# Editing a nanobody against a DUF4145 domain-containing protein

The target was a DUF4145 domain-containing protein from the Terrabacteria group.

Target sequence: MDRIEVRTILEASDHQAEWLPVRGLGRRFVDVPHPICDAASEAYACYSIRSYRAAILLARSVIEAVAKDKGLTSGTLSSKIDHLAEVAELPGLLVETAHEIRHLGNEMALGDFVADVTEEECDDVLAFMSSLLQYIYQMPAHLTRYREAREARRANGRDGR

Starting nanobody, numbered sequentially along the chain: QVQLQESGGGLVQAGGSLRLSCAASGHTSSLAAIGWFRQAPGKEREFVGAIRLISGYLSYADSVKDRFTISRDNAKNTVYLEMNNLKPEDTAVYYCAAKKSIYGTSSDIGGYDYWGQGTQVTVSS

Computed backbone of the complex, before any changes:
């Protein structure tokens, strides 16, 4: 009864009332730690419903959480990015891009919502976030599984003798 | 420093096709976008289309949508502008440009830091 009654009220409100999507379309981040994976997926869900400022703020939170996961819990986000670059041996391009995203995220947090965030800017931020997670978590995990499979094949070959 | 070199311009009949190339060299790893602009005689330089290098996001001016396609070859550090169903009004000098910052839209000419020399495209009727 309650769900049907809520639906009826929404349909009767005015001619702009519409059935909104339950949630956006997130992405799966295999081999990424659970809290980080969830936030990254939510950033893409926000992007899919054109909530670009929310997506960028979540992407910034993912960078913070990655730094925390690597033991970097104090200081500015700027110093965390630089230290993360050293600890994780990040390529210079990723470091430069992380600082650009930090700056954009500061604009979102400090602004009075005057400047619009474009889809293409948000897409770049999320693509960078995905690349960072791929470099730090997903590629190492894939390499580990590849090495284990190769060692298992060598062991089987020896047993067949 | 980044250097950009356009090629592939020329004379083509209306309804024809042409593919422009933008070869990038130098410190290209820090680029955020490659854009195509054009300038007809007596007119201001206008946006044609762009590709965001991090995400692959594509944007086009309304006047060229569905006729022009942007693609890239990362191995050659080259971006292409494939122009189909060309019209006389497409006659212009075509420039590729590179944007360092992820800020701002790809259509904003003021956001581009490096420019090529341009290549002439002439569409005859």
């Amino acid at each position: 009864m309650d769900r049907i009654e809520v639906r009826t009220i929404l349909e009767a409100s005015d001619h702009q009332a519409e059935w909104l999507p339950v949630r956006g379309l997130g992405r799966r981040f295999v081999d990424v730690p659970h809290p980080i994976c969830d936030a990254a997926s939510e950033a893409y869900a926000c992007y899919s419903i054109r909530s670009y400022r929310a997506a960028i703020l979540l992407a910034r939170s993912v960078i913070e959480a990655v730094a925390k996961d690597k033991g970097l819990t104090s200081g500015t986000l700027s110093s965390k990015i630089d230290h993360l670059a050293e600890v994780a041996e990040l390529p210079g391009l990723l470091v430069e891009t992380a600082h650009e995203i930090r700056h954009l995220g500061n604009e979102m947090a400090l602004g009075d919502f005057v400047a619009d965030v474009t889809e293409e800017e948000c897409d770049d931020v999320l693509a960078f976030m995905s690349s960072l997670l791929q470099y730090i978590y997903q590629m190492p995990a894939h390499l580990t599984r590849y090495r284990e499979a190769r060692e298992a094949r060598r062991a089987n070959g020896r047993d067949g003798r | 420093q980044v250097q950009l070199q356009e090629s592939g311009g020329g004379l083509v009949q209306a309804g024809g096709s042409l593919r422009l190339s933008c070869a990038a060299s130098g410190h290209t790893s820090s680029l955020a976008a490659i854009g195509w602009f054009r300038q007809a005689p007596g007119k201001e330089r206008e946006f044609v289309g762009a590709i965001r290098l991090i995400s692959g996001y594509l944007s086009y001016a309304d006047s060229v949508k569905d006729r022009f396609t942007i693609s890239r070859d990362n191995a050659k550090n080259t971006v292409y502008l494939e122009m189909n169903n060309l019209k006389p009004e497409d006659t212009a000098v075509y420039y590729c440009a590179a944007k360092k910052s992820i800020y701002g839209t790809s259509s904003d000419i003021g956001g581009y830091d490096y420019w090529g020399q341009g290549t002439q495209v002439t569409v005859s009727s």

All structures and effects on binding described here came from computation, and none was measured.

## CDR3 and CDR1 contacts

The first candidate carried Y103D in the binder's CDR3, where the tyrosine had rested against target L104. Under Y103D, binding was predicted to be worse. The complex could not be modelled reliably, so the cause was uncertain, though this setting may have suited a neutral ring better than a negative charge. The starting design was kept.

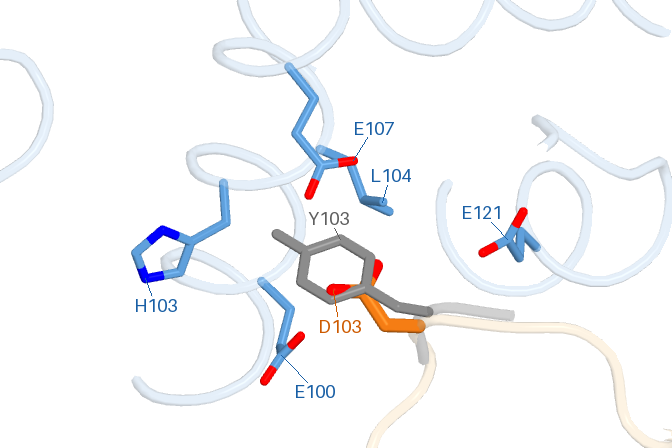
Binder edit Y103D near target E100, L104 and E121, with the old side chain gray, the new one orange and target residues blue. Dashes in these pictures mark polar contacts in a single prediction; the description keeps to bonds found in a majority of the models.

Next came S30M and A32V in CDR1, where the old residues only grazed target E96 and D124, respectively. The computed verdict on binding was about steady. M30 lay against target E96, V32 brushed L93, and binder S55 gained packing with target D124. These peripheral changes apparently added little, and neither edit was kept.

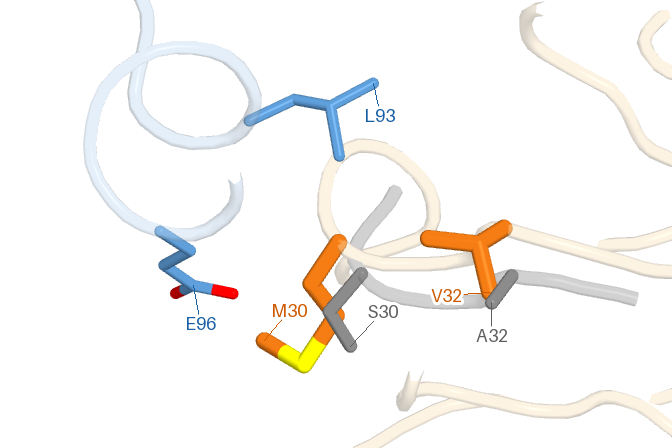
Binder edits S30M and A32V with target L93 and E96.

## Around target E120, E121 and D124

S55N in CDR2 was paired with S106H in CDR3. Binder S55 had contacted target D123 and hydrogen-bonded to D124, while S106 made two hydrogen bonds to target E120, one involving backbone. Predicted affinity following these edits turned out far lower, with no dependable placement of the binder. Larger side chains may have disrupted the close hydrogen bonds that serine allowed, but neither edit could be singled out.

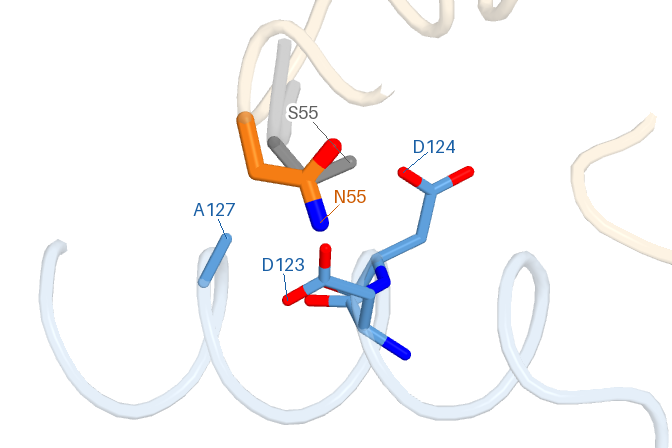
Binder S55N laid onto the earlier pose, beside target D123, D124 and A127.

Another candidate combined G104D and S106A. Binder G104 had formed a backbone hydrogen bond with target E121, next to the S106 bonds to E120. In short, the pair was expected to bind far worse, and its pose was uncertain. Aspartate would bring negative charge toward two glutamates, and alanine lacks serine's hydroxyl, so either could have been responsible.

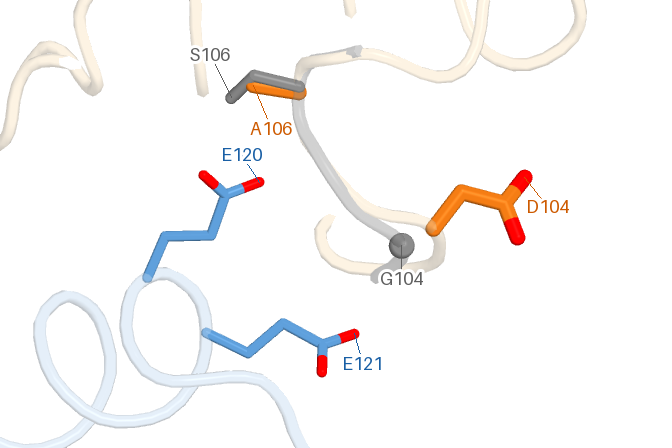
Binder G104D and S106A laid onto the earlier pose, beside target E120 and E121.

I102N and T105R followed, both in CDR3. The isoleucine had packed against target E100, I101, L104 and D124, and the threonine against target T118. This mutant was predicted to bind more avidly than the best design so far, and both edits were carried forward. N102 only skimmed target T97, E121 and D124, while R105 kept the T118 contact. The contacts did not explain the gain, although added positive charge could have suited this acidic surface.

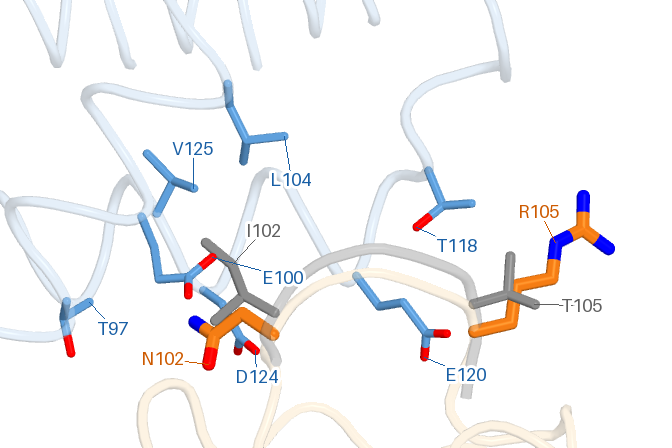
Binder I102N and T105R with target T97, E100, L104, T118 and D124.

On that new background, R52G was combined with G104L. Binder R52, in CDR2, had made salt bridges with target E120 and D124, and G104 had its backbone bond to E121. Under these edits, modelled binding was far worse and no reliable pose emerged. Losing the arginine's charge pairing, crowding the glycine's close approach, or both could account for it.

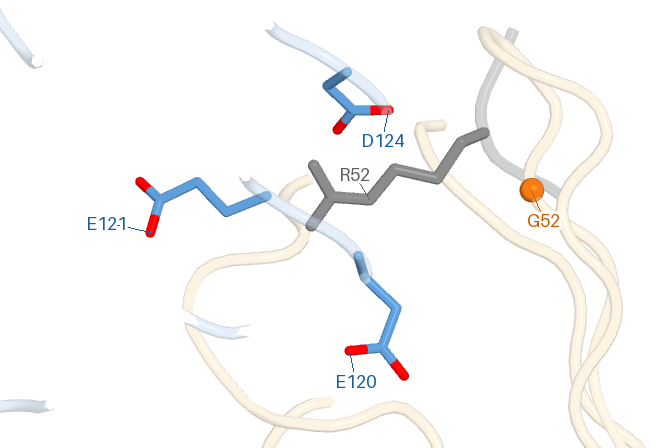
Binder R52G with target E120, E121 and D124.

R105S was tested alone, replacing the arginine that lay against target T118. The predicted verdict was greatly worsened binding, without a trustworthy pose. This showed that R105 mattered in the current design. Its reach or charge probably contributed, though no salt bridge had been seen and threonine had served in the starting design.

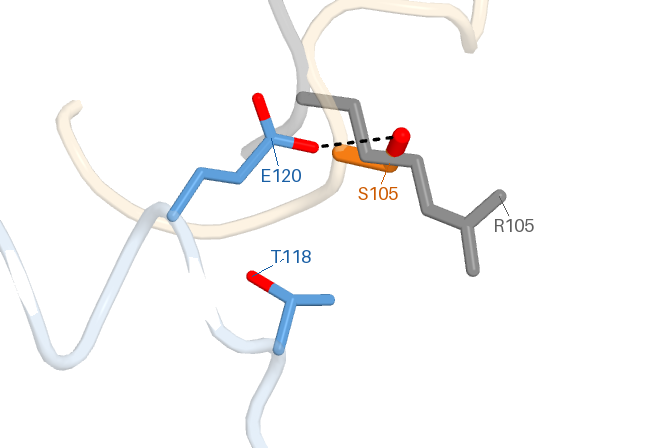
Binder R105S with target T118 and E120.

The next pair was S30W and G104T, changing the binder's light touch on target E96 and the glycine bonded to target E121. Computed affinity came out far lower, and the binder could not be placed with confidence. Position 30 had accepted methionine, while every candidate replacing G104 had failed. That cast suspicion on the threonine, but the bulky tryptophan could not be excluded.

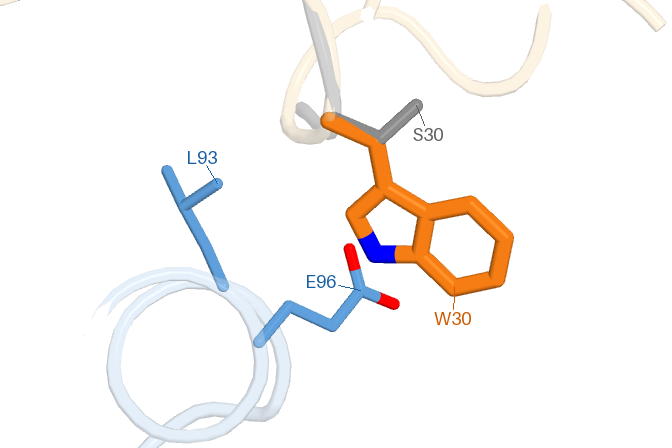
Binder S30W laid onto the earlier pose, near target L93 and E96.

## CDR2 and the acidic helix

S55F and S59R changed two binder serines that had hydrogen-bonded to the target, S55 to D124 and S59 to E120. The short version was a prediction of far worse binding, with no settled pose. Both edits exchanged a small hydroxyl-bearing side chain for a large one. Arginine's favorable charge did not rescue the pair, perhaps because there was too little room.

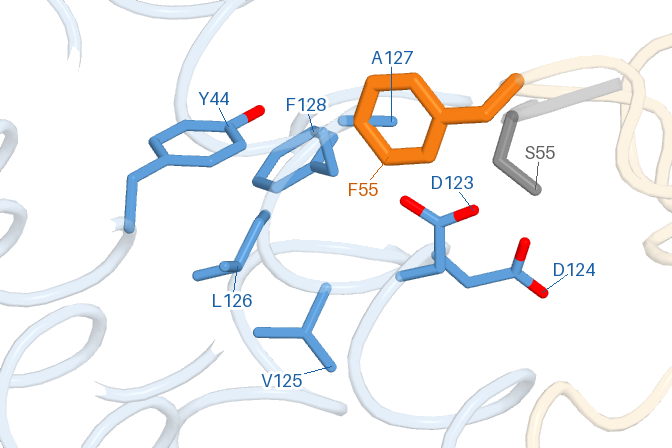
Binder S55F laid onto the earlier pose, near target D123, D124, A127 and F128.

R52H and R105Y replaced the binder arginine bridging target E120 and D124 and the one touching T118. The double mutant was expected to bind far less avidly than the best design so far, and its placement was unreliable. Histidine is shorter than arginine and mostly uncharged at neutral pH, and tyrosine is neutral, so reduced attraction to the acidic helix was a plausible cause.

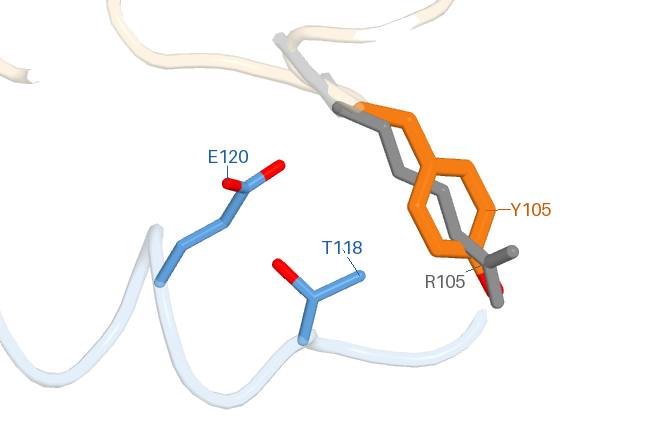
Binder R105Y laid onto the earlier pose, beside target T118 and E120.

Y57K altered a binder tyrosine that had spread across target E119, E120 and D123. Under Y57K, predicted binding was essentially unaffected. The lysine formed a salt bridge with D123 but gave up the other two contacts, and binder R52 lost its bridge to E120. Binder I54 also traded packing on target A127 for T97 and D124. Gains and losses seemed to cancel, and the edit was not kept.

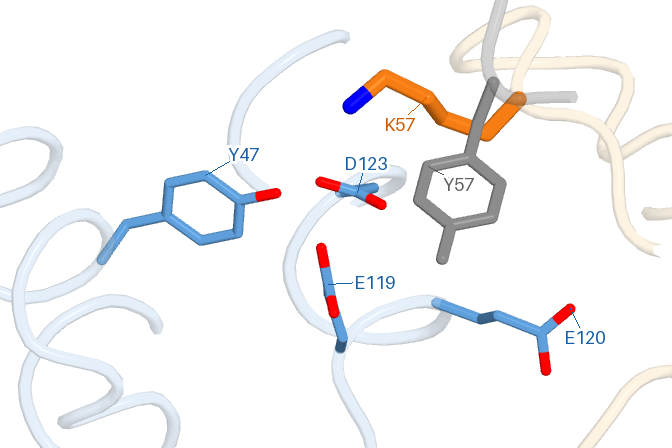
Binder Y57K with target Y47, E119, E120 and D123.

I54L was then paired with Y57H. In the best design so far, binder I54 packed against target A127, and Y57 covered E119, E120 and D123. The modelled verdict was improved binding, and both edits were retained. L54 reached target F128 as well as A127, while H57 preserved the tyrosine's contacts and added a hydrogen bond to D123. Better nonpolar fit and the extra polar bond may each have helped.

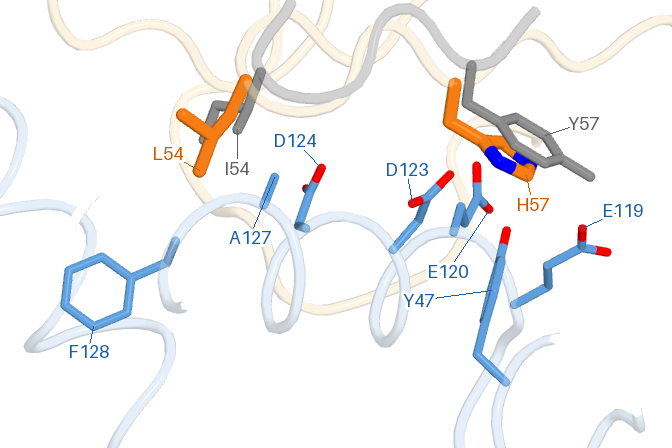
Binder I54L and Y57H with target E119, E120, D123, A127 and F128.

## CDR3 and the surface around target I101

Y103D was tried on this updated design, where binder Y103 still lay against target L104. Predicted affinity following the edit was lower. The aspartate sat close to target E100 and E121, so repulsion between like charges, along with the lost packing, probably explained the drop. The tyrosine stayed.

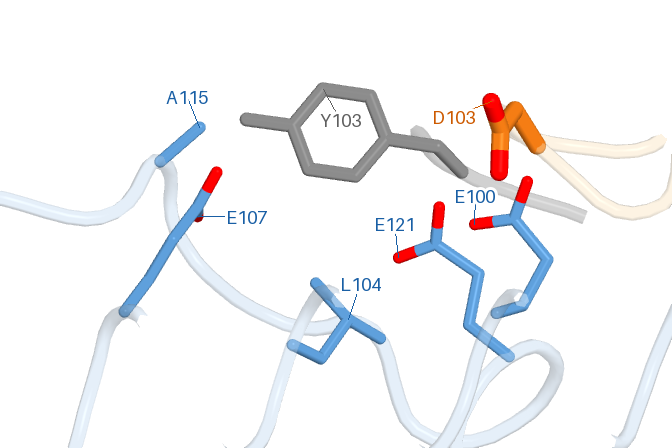
Binder Y103D with target E100, L104 and E121.

N102Y replaced a binder asparagine that made only glancing contact with target E100, I101, E121 and D124. In brief, binding was predicted to be better, and the edit was carried forward. The ring packed against E100, I101 and D124. Binder L54 also gained contact with D124, and S55 added a backbone hydrogen bond to it. Tyrosine likely filled space that asparagine had left open.

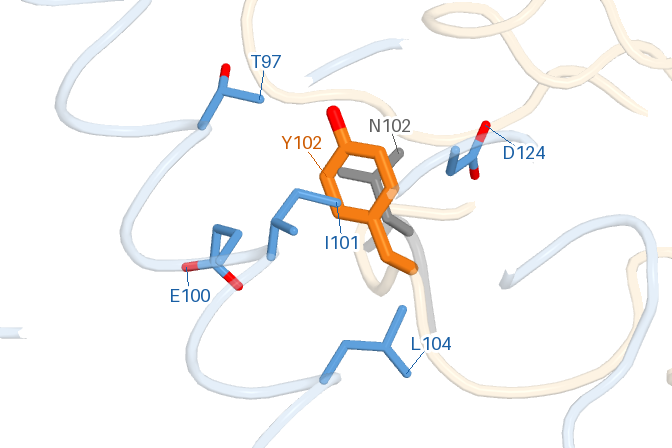
Binder N102Y with target T97, E100, I101 and D124.

R52Y and S106A changed the binder's salt-bridge partner for target E120 and D124 and its serine bonded to E120. This mutant was predicted to bind far less avidly than the best design so far, with no credible pose. The edits removed a positive charge and a hydroxyl directed at the same glutamate, which probably undermined that anchor. Their separate effects were unknown.

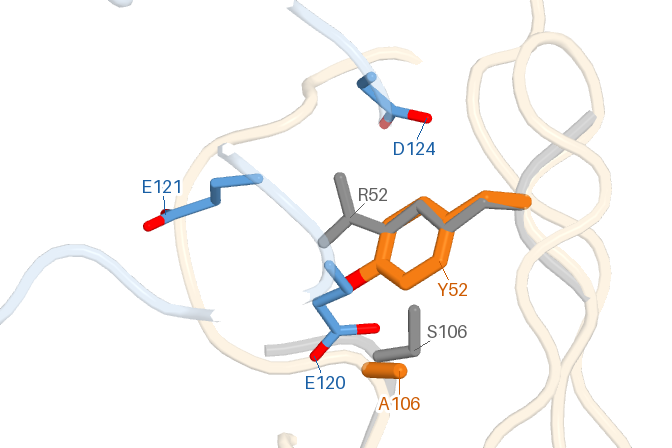
Binder R52Y and S106A laid onto the earlier pose, beside target E120, E121 and D124.

Y103D was next made in the design carrying Y102, again replacing the ring against target L104. Under Y103D, computed binding was better, and the edit was kept. The aspartate now packed against target R102 and formed a salt bridge with it, remaining near E121 but no longer close to E100. Binder Y102 gained contact with target T97, while S55 lost its backbone bond to D124. Only N102Y distinguished this background from the previous Y103D attempt, suggesting that the neighboring tyrosine helped steer the aspartate toward a positive partner.

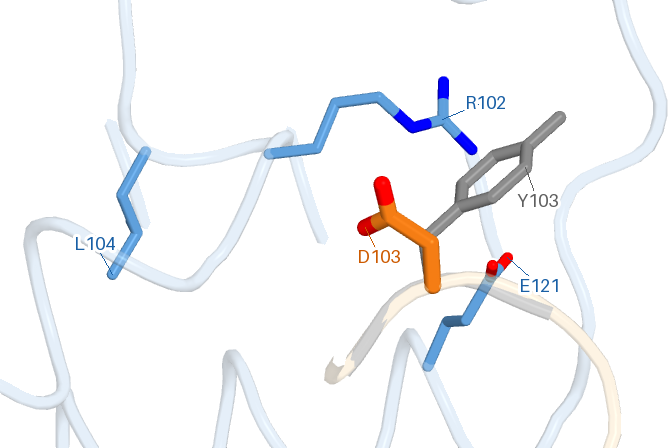
Binder Y103D with target R102, L104 and E121.

## What this target wants from a binder

The best design overall carried I54L, Y57H, I102Y, Y103D and T105R. It was predicted to bind far better than the starting nanobody, with a confidently modelled interface.

Final sequence: QVQLQESGGGLVQAGGSLRLSCAASGHTSSLAAIGWFRQAPGKEREFVGAIRLLSGHLSYADSVKDRFTISRDNAKNTVYLEMNNLKPEDTAVYYCAAKKSYDGRSSDIGGYDYWGQGTQVTVSS

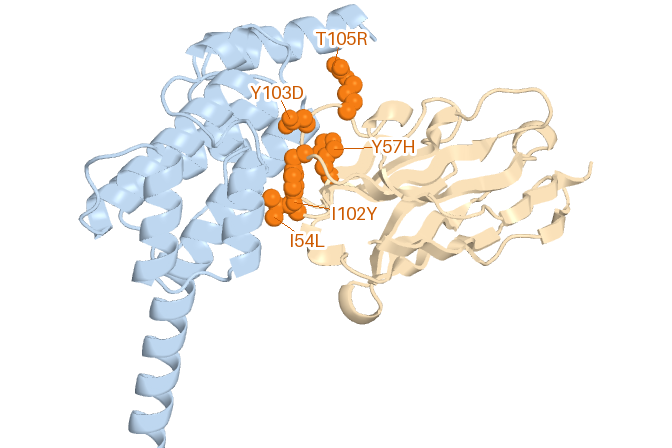
The whole final complex, with the target pale blue, the binder pale orange and side chains that differ from the start as orange spheres.

The predictions favored a binder that met the target's acidic helix with positive charge and compact hydrogen-bond donors. Binder R52 bridged target E120 and D124, S55 bonded to D124, S106 to E120, and G104 used its backbone to reach E121. Every candidate replacing one of these four fared far worse, although each carried a second edit. Arginine at binder position 105, against target T118, was strongly preferred to serine.

Around that core, the models favored leucine at binder position 54 against target A127 and F128, together with histidine at 57, which hydrogen-bonded to target Y47 and D123 in the final complex. At binder position 102, tyrosine beat asparagine and covered target T97, E100, I101 and D124.

The predictions argued against stripping out the two arginines, adding bulk at the glycine or interface serines, or placing an acid near the target's glutamates without a positive partner. Binder D103 was favored only alongside Y102, where it reached target R102, so an edit that fails on one background can be worth retesting once its neighbors change.